# Shaping a nanobody against a PilZ domain protein

The starting design is a 115-residue nanobody modelled against a PilZ domain-containing protein from Desulfoluna.

Target: MTTKDRDGTVAKRAYDRKLCFFTDVDYALSEGVYSDPIRDISVGGVFIESENGPPTGERVQMLFSDYSGVDLVKLSGDVVRRGGNGFAVRFMCENTTELNKLKSYINSL

Starting nanobody, numbered sequentially: QVQLQESGGGLVQAGGSLRLSCAASGSIRSIVILTWYRQAPGKQREWVATMYLNGRTNYASSVEGRFTLSRDNAKNTVYLQMNSLKPEDTAVYYCNLNDFTSSYWGQGTQVTVSS

Computed backbone of the complex, before any changes:
């Protein structure tokens, strides 16, 4: 699916994945809390770089923050895939407010 | 459940230094983001600096190079070292802690920088 923004680049659709250099996510698993780099993110999920990812099906609590830490996005999700030096989490956005915050965060990257 | 106590404020001459502390107590499971704000009389609260779970720090442009965050995990305390203080740094300084579900605020500590 391809759309355009104002200068001819790919449009701001929710399904577009953004590559994330120098952006980390903080997350909690059953055994502890971690901070690892985001490889890419969309409104549906995130891929987190890690050498020792959790098993598929594990619940993950996540906190995404902007540069200042003033605007925060707090989400839960489930691990759906492991591999490629990381793991993928499918988000559980339960309402429009959470979804809009997530979209805003992604657009700020 | 979590209480934050700021300390270390006071009166200092311009060019001087102060070290603020934010000590967390209570049912602490995880400190994900700890943020310092300040509020001068008659002004809106402004962001000063943030420390993340992984130890990364970010600063407002007005304080970068003069203020430094550090952490003592054994004491559940984050420090704000404030150097080269200016009269415009005069404010009540507040710390804010976010975990994965909740946000907590301290009561503030006064910093007054005289000419």

The nanobody lies across the target's strands and an adjoining loop. F100 in CDR3 nestles among target D26, Y27, A28, V33 and Q61 to L63, while its neighbours hydrogen-bond to target K74. CDR1 covers target L63, and CDR2 reaches from target D24 to the loop spanning D66 to V70, which framework residues Y37 and W47 also meet.

All structures and effects here come from computation, with none measured in the laboratory. Each mutant is compared with the parent, the best design so far, which stays unless a mutant outperforms it.

## L53→T and N58→D

Problem: What do L53→T and N58→D do in CDR2?

Solution: Predicted affinity falls sharply. L53 lay against target D26 and V33 to S35, and N58 held target Y67. The mutant cannot be placed reliably, leaving the cause open.

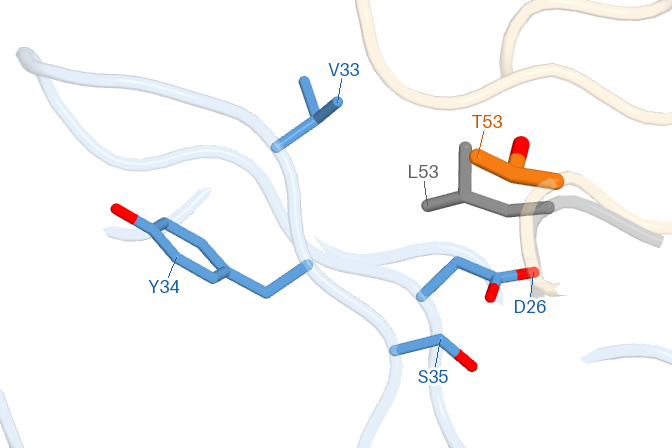
L53→T overlaid on the parent's pose near target D26 and V33 to S35, with the old side chain gray, the new orange and the target blue. In every panel, a dashed line is a polar contact in that particular model; a bond that most other predictions lack is treated as absent in the text.

## N54→L

Problem: How does N54→L fare in CDR2?

Solution: It ranks about level. Leucine keeps the contact with target S35 but cannot hydrogen-bond to target D24, suggesting that bond is dispensable.

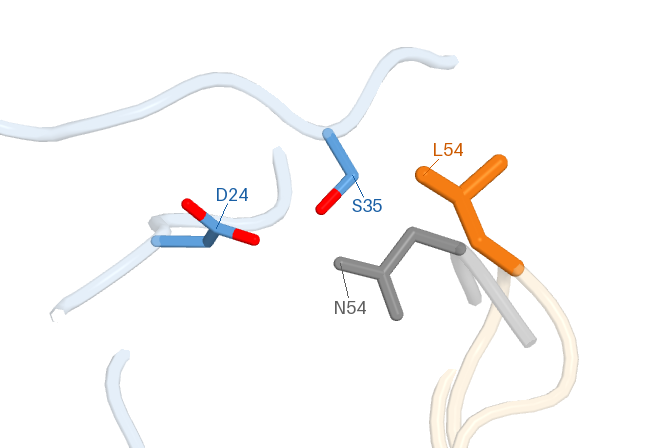
N54→L beside target D24 and S35.

## T50→S, D99→E and S102→N

Problem: What follows from T50→S in CDR2 with D99→E and S102→N in CDR3?

Solution: The prediction hardly moves. Serine still bonds to the target S68 backbone, though with less packing. Positions 99 and 102 bond to target K74 through their own backbones, which probably explains the tolerance.

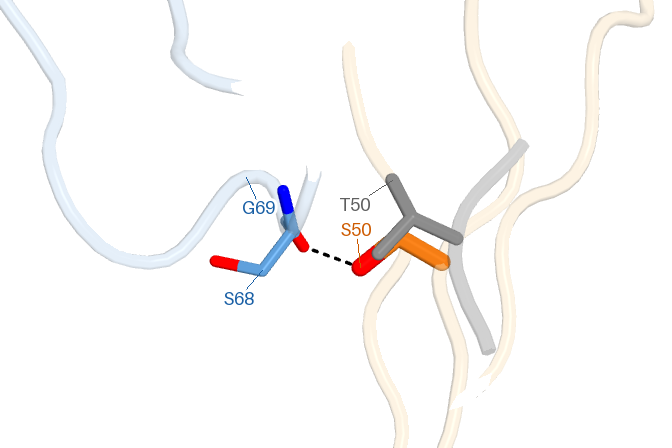
T50→S beside target S68 and G69.

## L53→H and F100→W

Problem: How do L53→H in CDR2 and F100→W in CDR3 compare?

Solution: The mutant underperforms badly in silico, and its position is uncertain. Both original residues touched target D26 and V33. Polar histidine or bulkier tryptophan may fit poorly there.

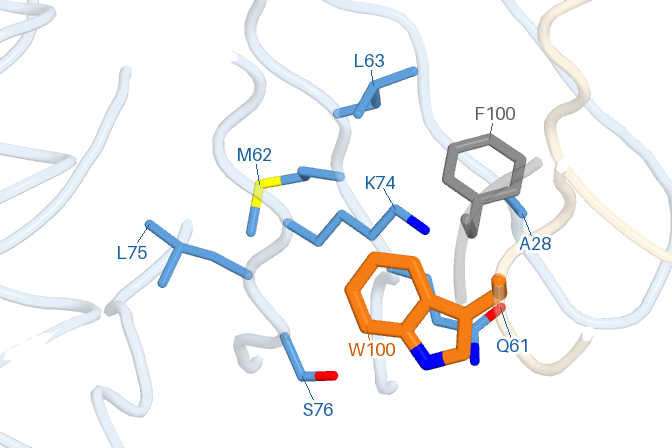
F100→W near target A28, Q61 to L63 and K74.

## I33→Y, Y52→D and L53→V

Problem: What happens with I33→Y in CDR1 plus Y52→D and L53→V in CDR2?

Solution: They come out far behind in the prediction. Y33 adds a hydrogen bond to target D26 and packing on S65 and L72. However, D52 loses the tyrosine's bonds to the target loop, and V53 only grazes the strands, losses that plausibly outweigh the gain.

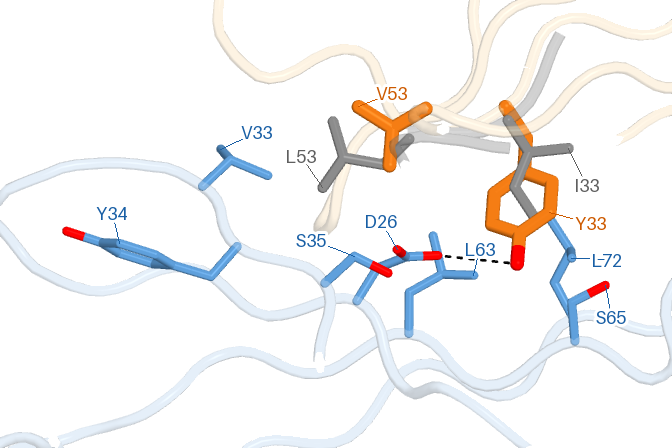
I33→Y and L53→V near target D26, S35, L63, S65 and L72.

## L53→I

Problem: What does L53→I do alone?

Solution: Predicted affinity holds roughly steady. Isoleucine keeps target V33 while giving up D26, Y34 and S35, so an equally large hydrophobe on V33 may suffice.

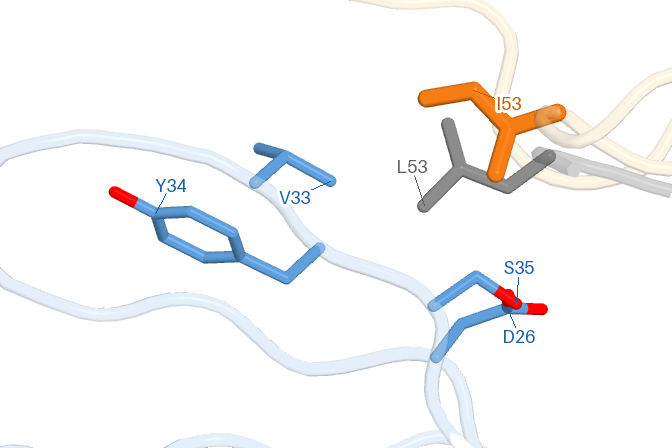
L53→I beside target D26 and V33 to S35.

## L53→P

Problem: How does L53→P fare?

Solution: The calculation strongly disfavors it and finds no dependable pose. Proline lacks leucine's reach toward target V33, and its ring may distort CDR2.

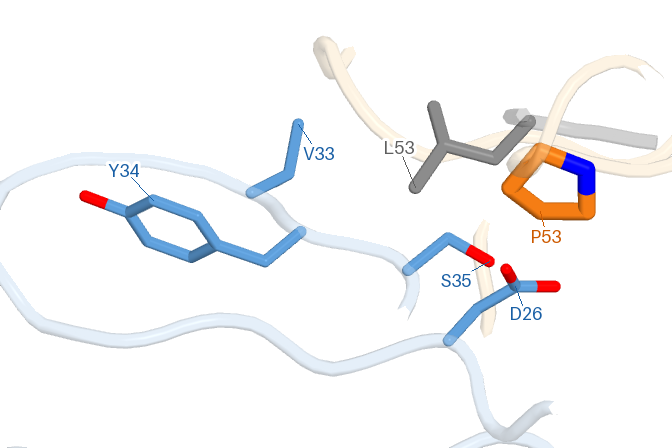
L53→P overlaid on the parent's pose near target D26 and V33 to S35.

## T35→S, F100→E and T101→Q

Problem: What comes of T35→S in CDR1 with F100→E and T101→Q in CDR3?

Solution: The mutant ranks far lower, without a settled pose. Both threonines merely brushed the target, so the likeliest cause is a charge replacing the ring beside target A28, V33 and L63.

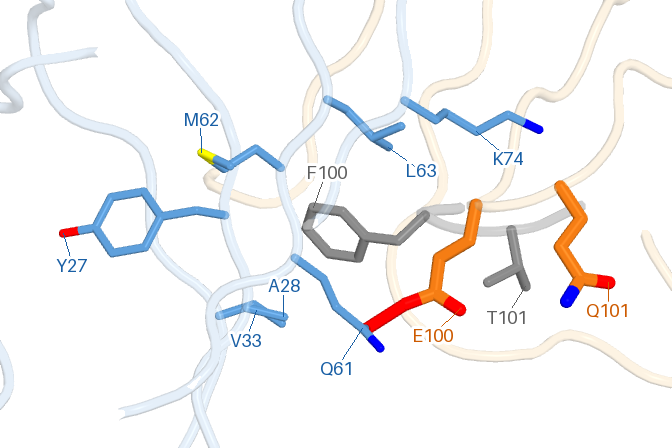
F100→E and T101→Q near target A28, V33, L63 and K74.

## T35→S, Y52→M and Y59→H

Problem: And T35→S with Y52→M and Y59→H in CDR2?

Solution: Predicted affinity drops steeply. Methionine lies against target D24 to D26, abandoning the tyrosine's hydrogen bonds to the backbone of target D66, Y67 and G69. That loss probably matters most, since positions 35 and 59 made only marginal contact.

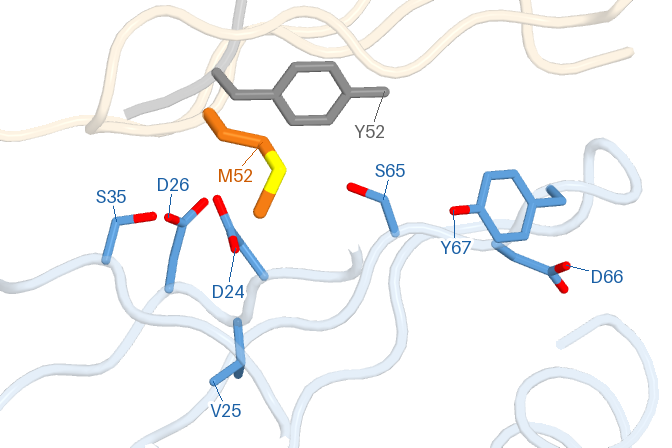
Y52→M near target D24 to D26 and S65 to Y67.

## R56→H

Problem: What does R56→H do in CDR2?

Solution: It outperforms in silico and becomes the parent. Histidine trades a salt bridge with target D24 for packing on target Y67. Binder R29 and I33 gain contacts while V32 and W47 lose some, so the benefit may reflect a wider adjustment.

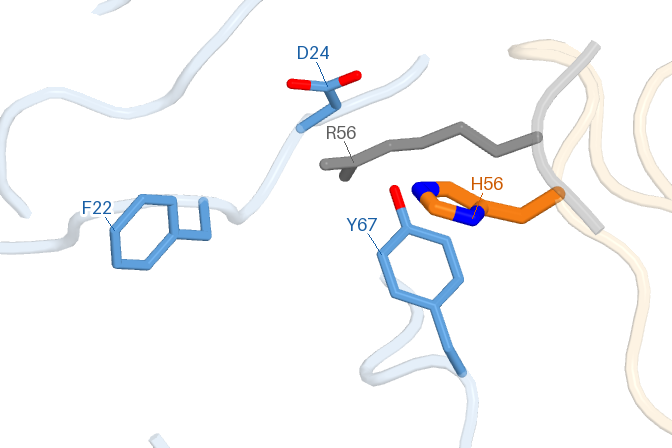
R56→H near target F22, D24 and Y67.

## S30→K and F100→L

Problem: How do S30→K in CDR1 and F100→L in CDR3 fare?

Solution: They rank far lower, with no trustworthy placement. Leucine may underfill the phenylalanine's site, or lysine may crowd target V33, which S30 touched.

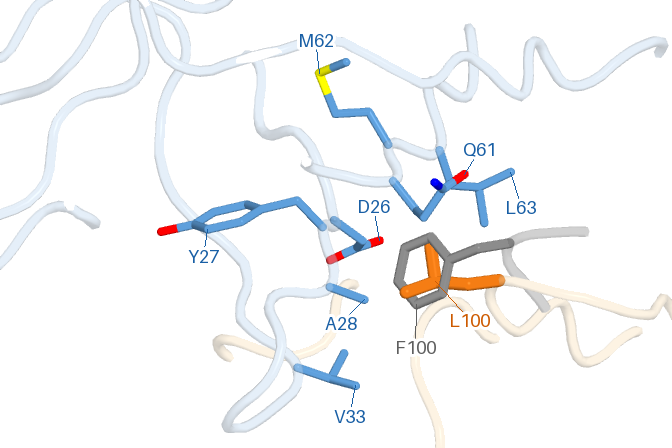
F100→L near target D26 to A28, V33 and Q61 to L63.

## Y52→R and N54→S

Problem: What follows from Y52→R and N54→S in CDR2?

Solution: The pair comes out ahead in the prediction and is carried forward. The parent's Y52 lay against target S65 and Y67 and bonded to G69. Arginine, with several hydrogen-bond donors, instead bonds to target S65 and the D66 and Y67 backbone. S54 gives up bonds to target D24 and Y67, so arginine is the likelier contributor.

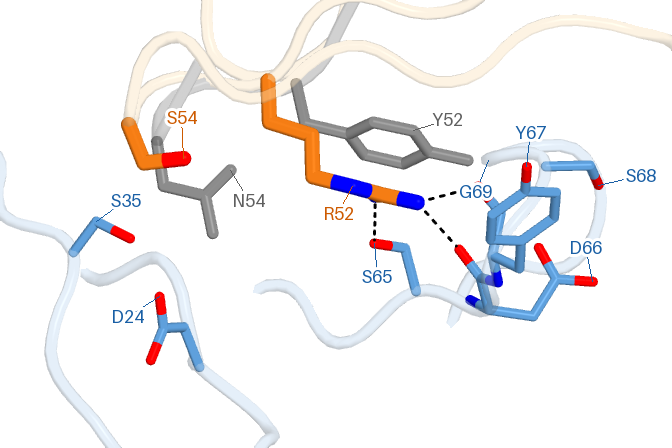
Y52→R and N54→S near target D24, S35 and S65 to G69.

## V32→A

Problem: What does V32→A do in CDR1?

Solution: Predicted affinity falls. Valine rested on target D26 and L63, which alanine scarcely reaches, probably leaving a gap.

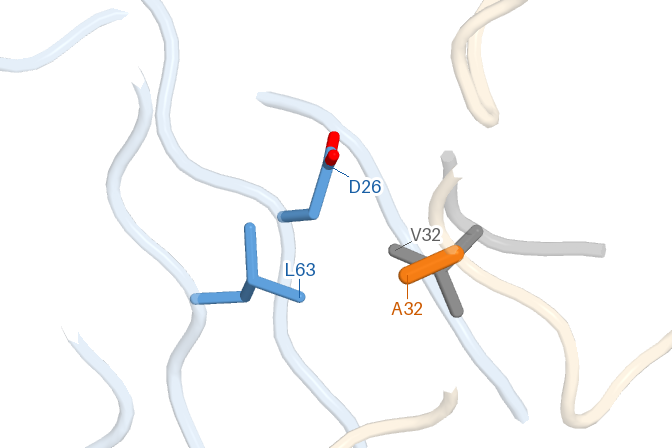
V32→A beside target D26 and L63.

## I33→L, H56→K and N58→P

Problem: How does I33→L in CDR1 combine with H56→K and N58→P in CDR2?

Solution: The calculation favors this mutant, making it the parent. L33 adds target G69 to its L63 contact, and P58 adds target S68 to Y67. Where H56 had lost steady contact, lysine pairs with target D24 and lies along Y67. R52 also gains a salt bridge to target D26. No single change can take the credit.

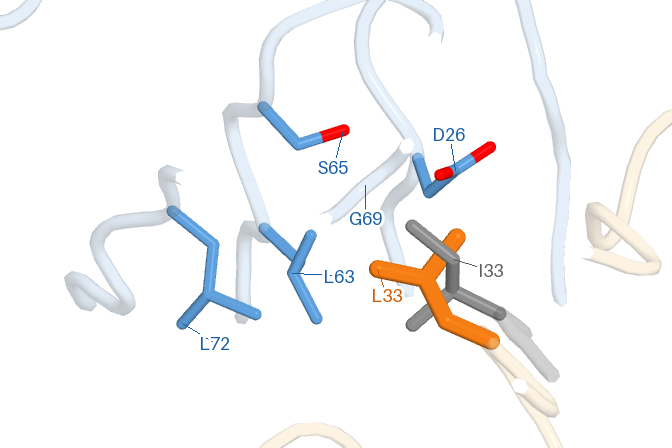
I33→L near target D26, L63, S65, G69 and L72.

## R52→N and F100→E

Problem: What happens with R52→N in CDR2 and F100→E in CDR3?

Solution: The mutant underperforms severely in silico and has no reliable pose. Neutral asparagine cannot keep the salt bridge to target D26, and glutamate brings a like charge near that aspartate. Either could be responsible.

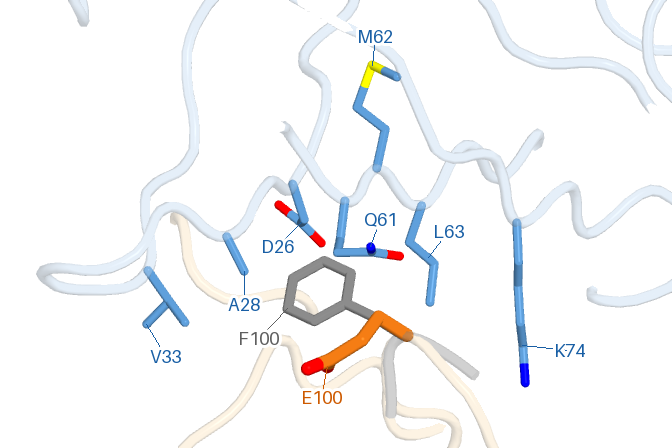
F100→E near target D26, A28, V33 and Q61 to L63.

## V32→I

Problem: How does V32→I fare in CDR1?

Solution: The calculation finds little difference. Isoleucine keeps target D26 and swaps L63 for V33. Binder L53 and N98 gain packing while R52 loses its salt bridge, shifts that may cancel.

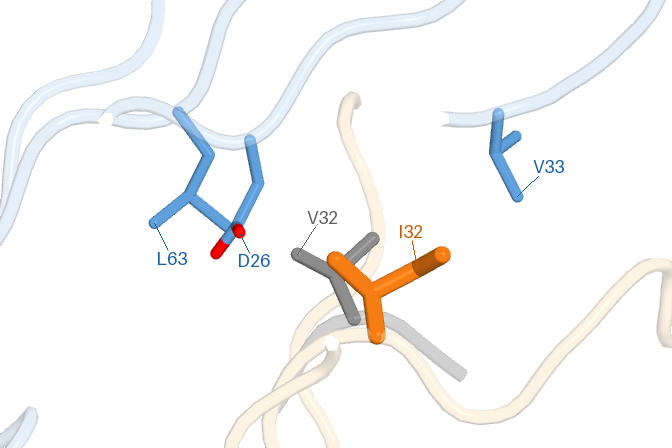
V32→I beside target D26, V33 and L63.

## V32→M, T57→E and D99→I

Problem: What comes of V32→M, T57→E and D99→I, one in each CDR?

Solution: The mutant ranks lower. M32 and I99 preserve the old contacts, and E57 loses only a faint touch on target Y67. The cost may be indirect, as L33 leaves target L63 and R52 loses its salt bridge and packing.

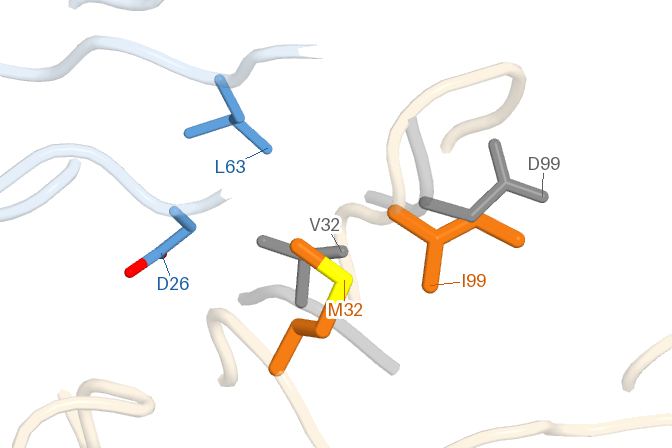
V32→M and D99→I, with target D26 and L63.

## T50→D, P58→D and F100→M

Problem: How do T50→D and P58→D in CDR2 fare with F100→M in CDR3?

Solution: They come out far behind in the prediction. Methionine keeps all the ring's contacts except target V33. Both aspartates lose hold of the target loop at Y67 and S68, perhaps repelled by its backbone carbonyls and nearby D66.

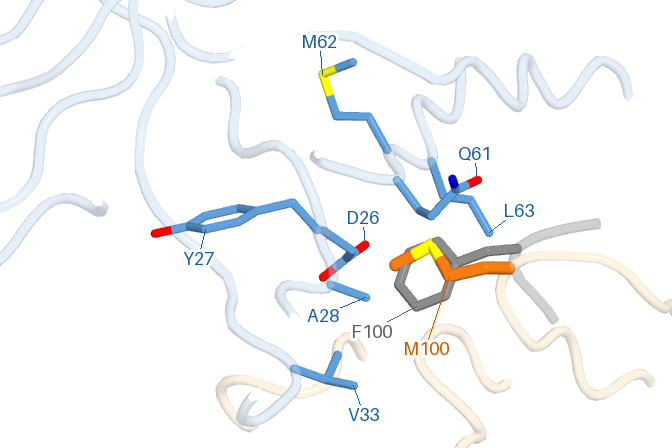
F100→M near target D26 to A28, V33 and Q61 to L63.

## The resulting design

The best design carries I33→L, Y52→R, N54→S, R56→K and N58→P. It ranks far above the start, with a confidently modelled interface.

Final nanobody: QVQLQESGGGLVQAGGSLRLSCAASGSIRSIVLLTWYRQAPGKQREWVATMRLSGKTPYASSVEGRFTLSRDNAKNTVYLQMNSLKPEDTAVYYCNLNDFTSSYWGQGTQVTVSS

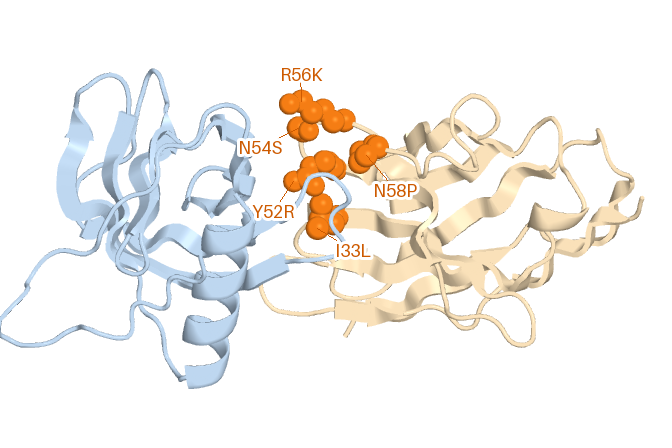
The final complex, with the target pale blue, the binder pale orange and changed side chains as orange spheres.

## What this target wants

On the target's strands, the predictions favor hydrophobic cover: phenylalanine at binder position 100, leucine or isoleucine at 53, valine or isoleucine at 32, and leucine at 33. Every mutant replacing F100 ranks far lower, though each carries other changes too.

Around target D24, D26 and the loop, they favor hydrogen-bond donors and positive charge, with R52 and K56 supported by T50, P58 and framework Y37 and W47. The salt bridge at 56 is not essential, since histidine outperforms arginine there. CDR3 holds target K74 largely through backbone bonds, and positions 54, 99 and 102 tolerate some variation.

The calculations argue against proline at 53 and alanine at 32. Less directly, they warn against removing the donor at 52, or placing acidic side chains at 50, 52, 58 or 100.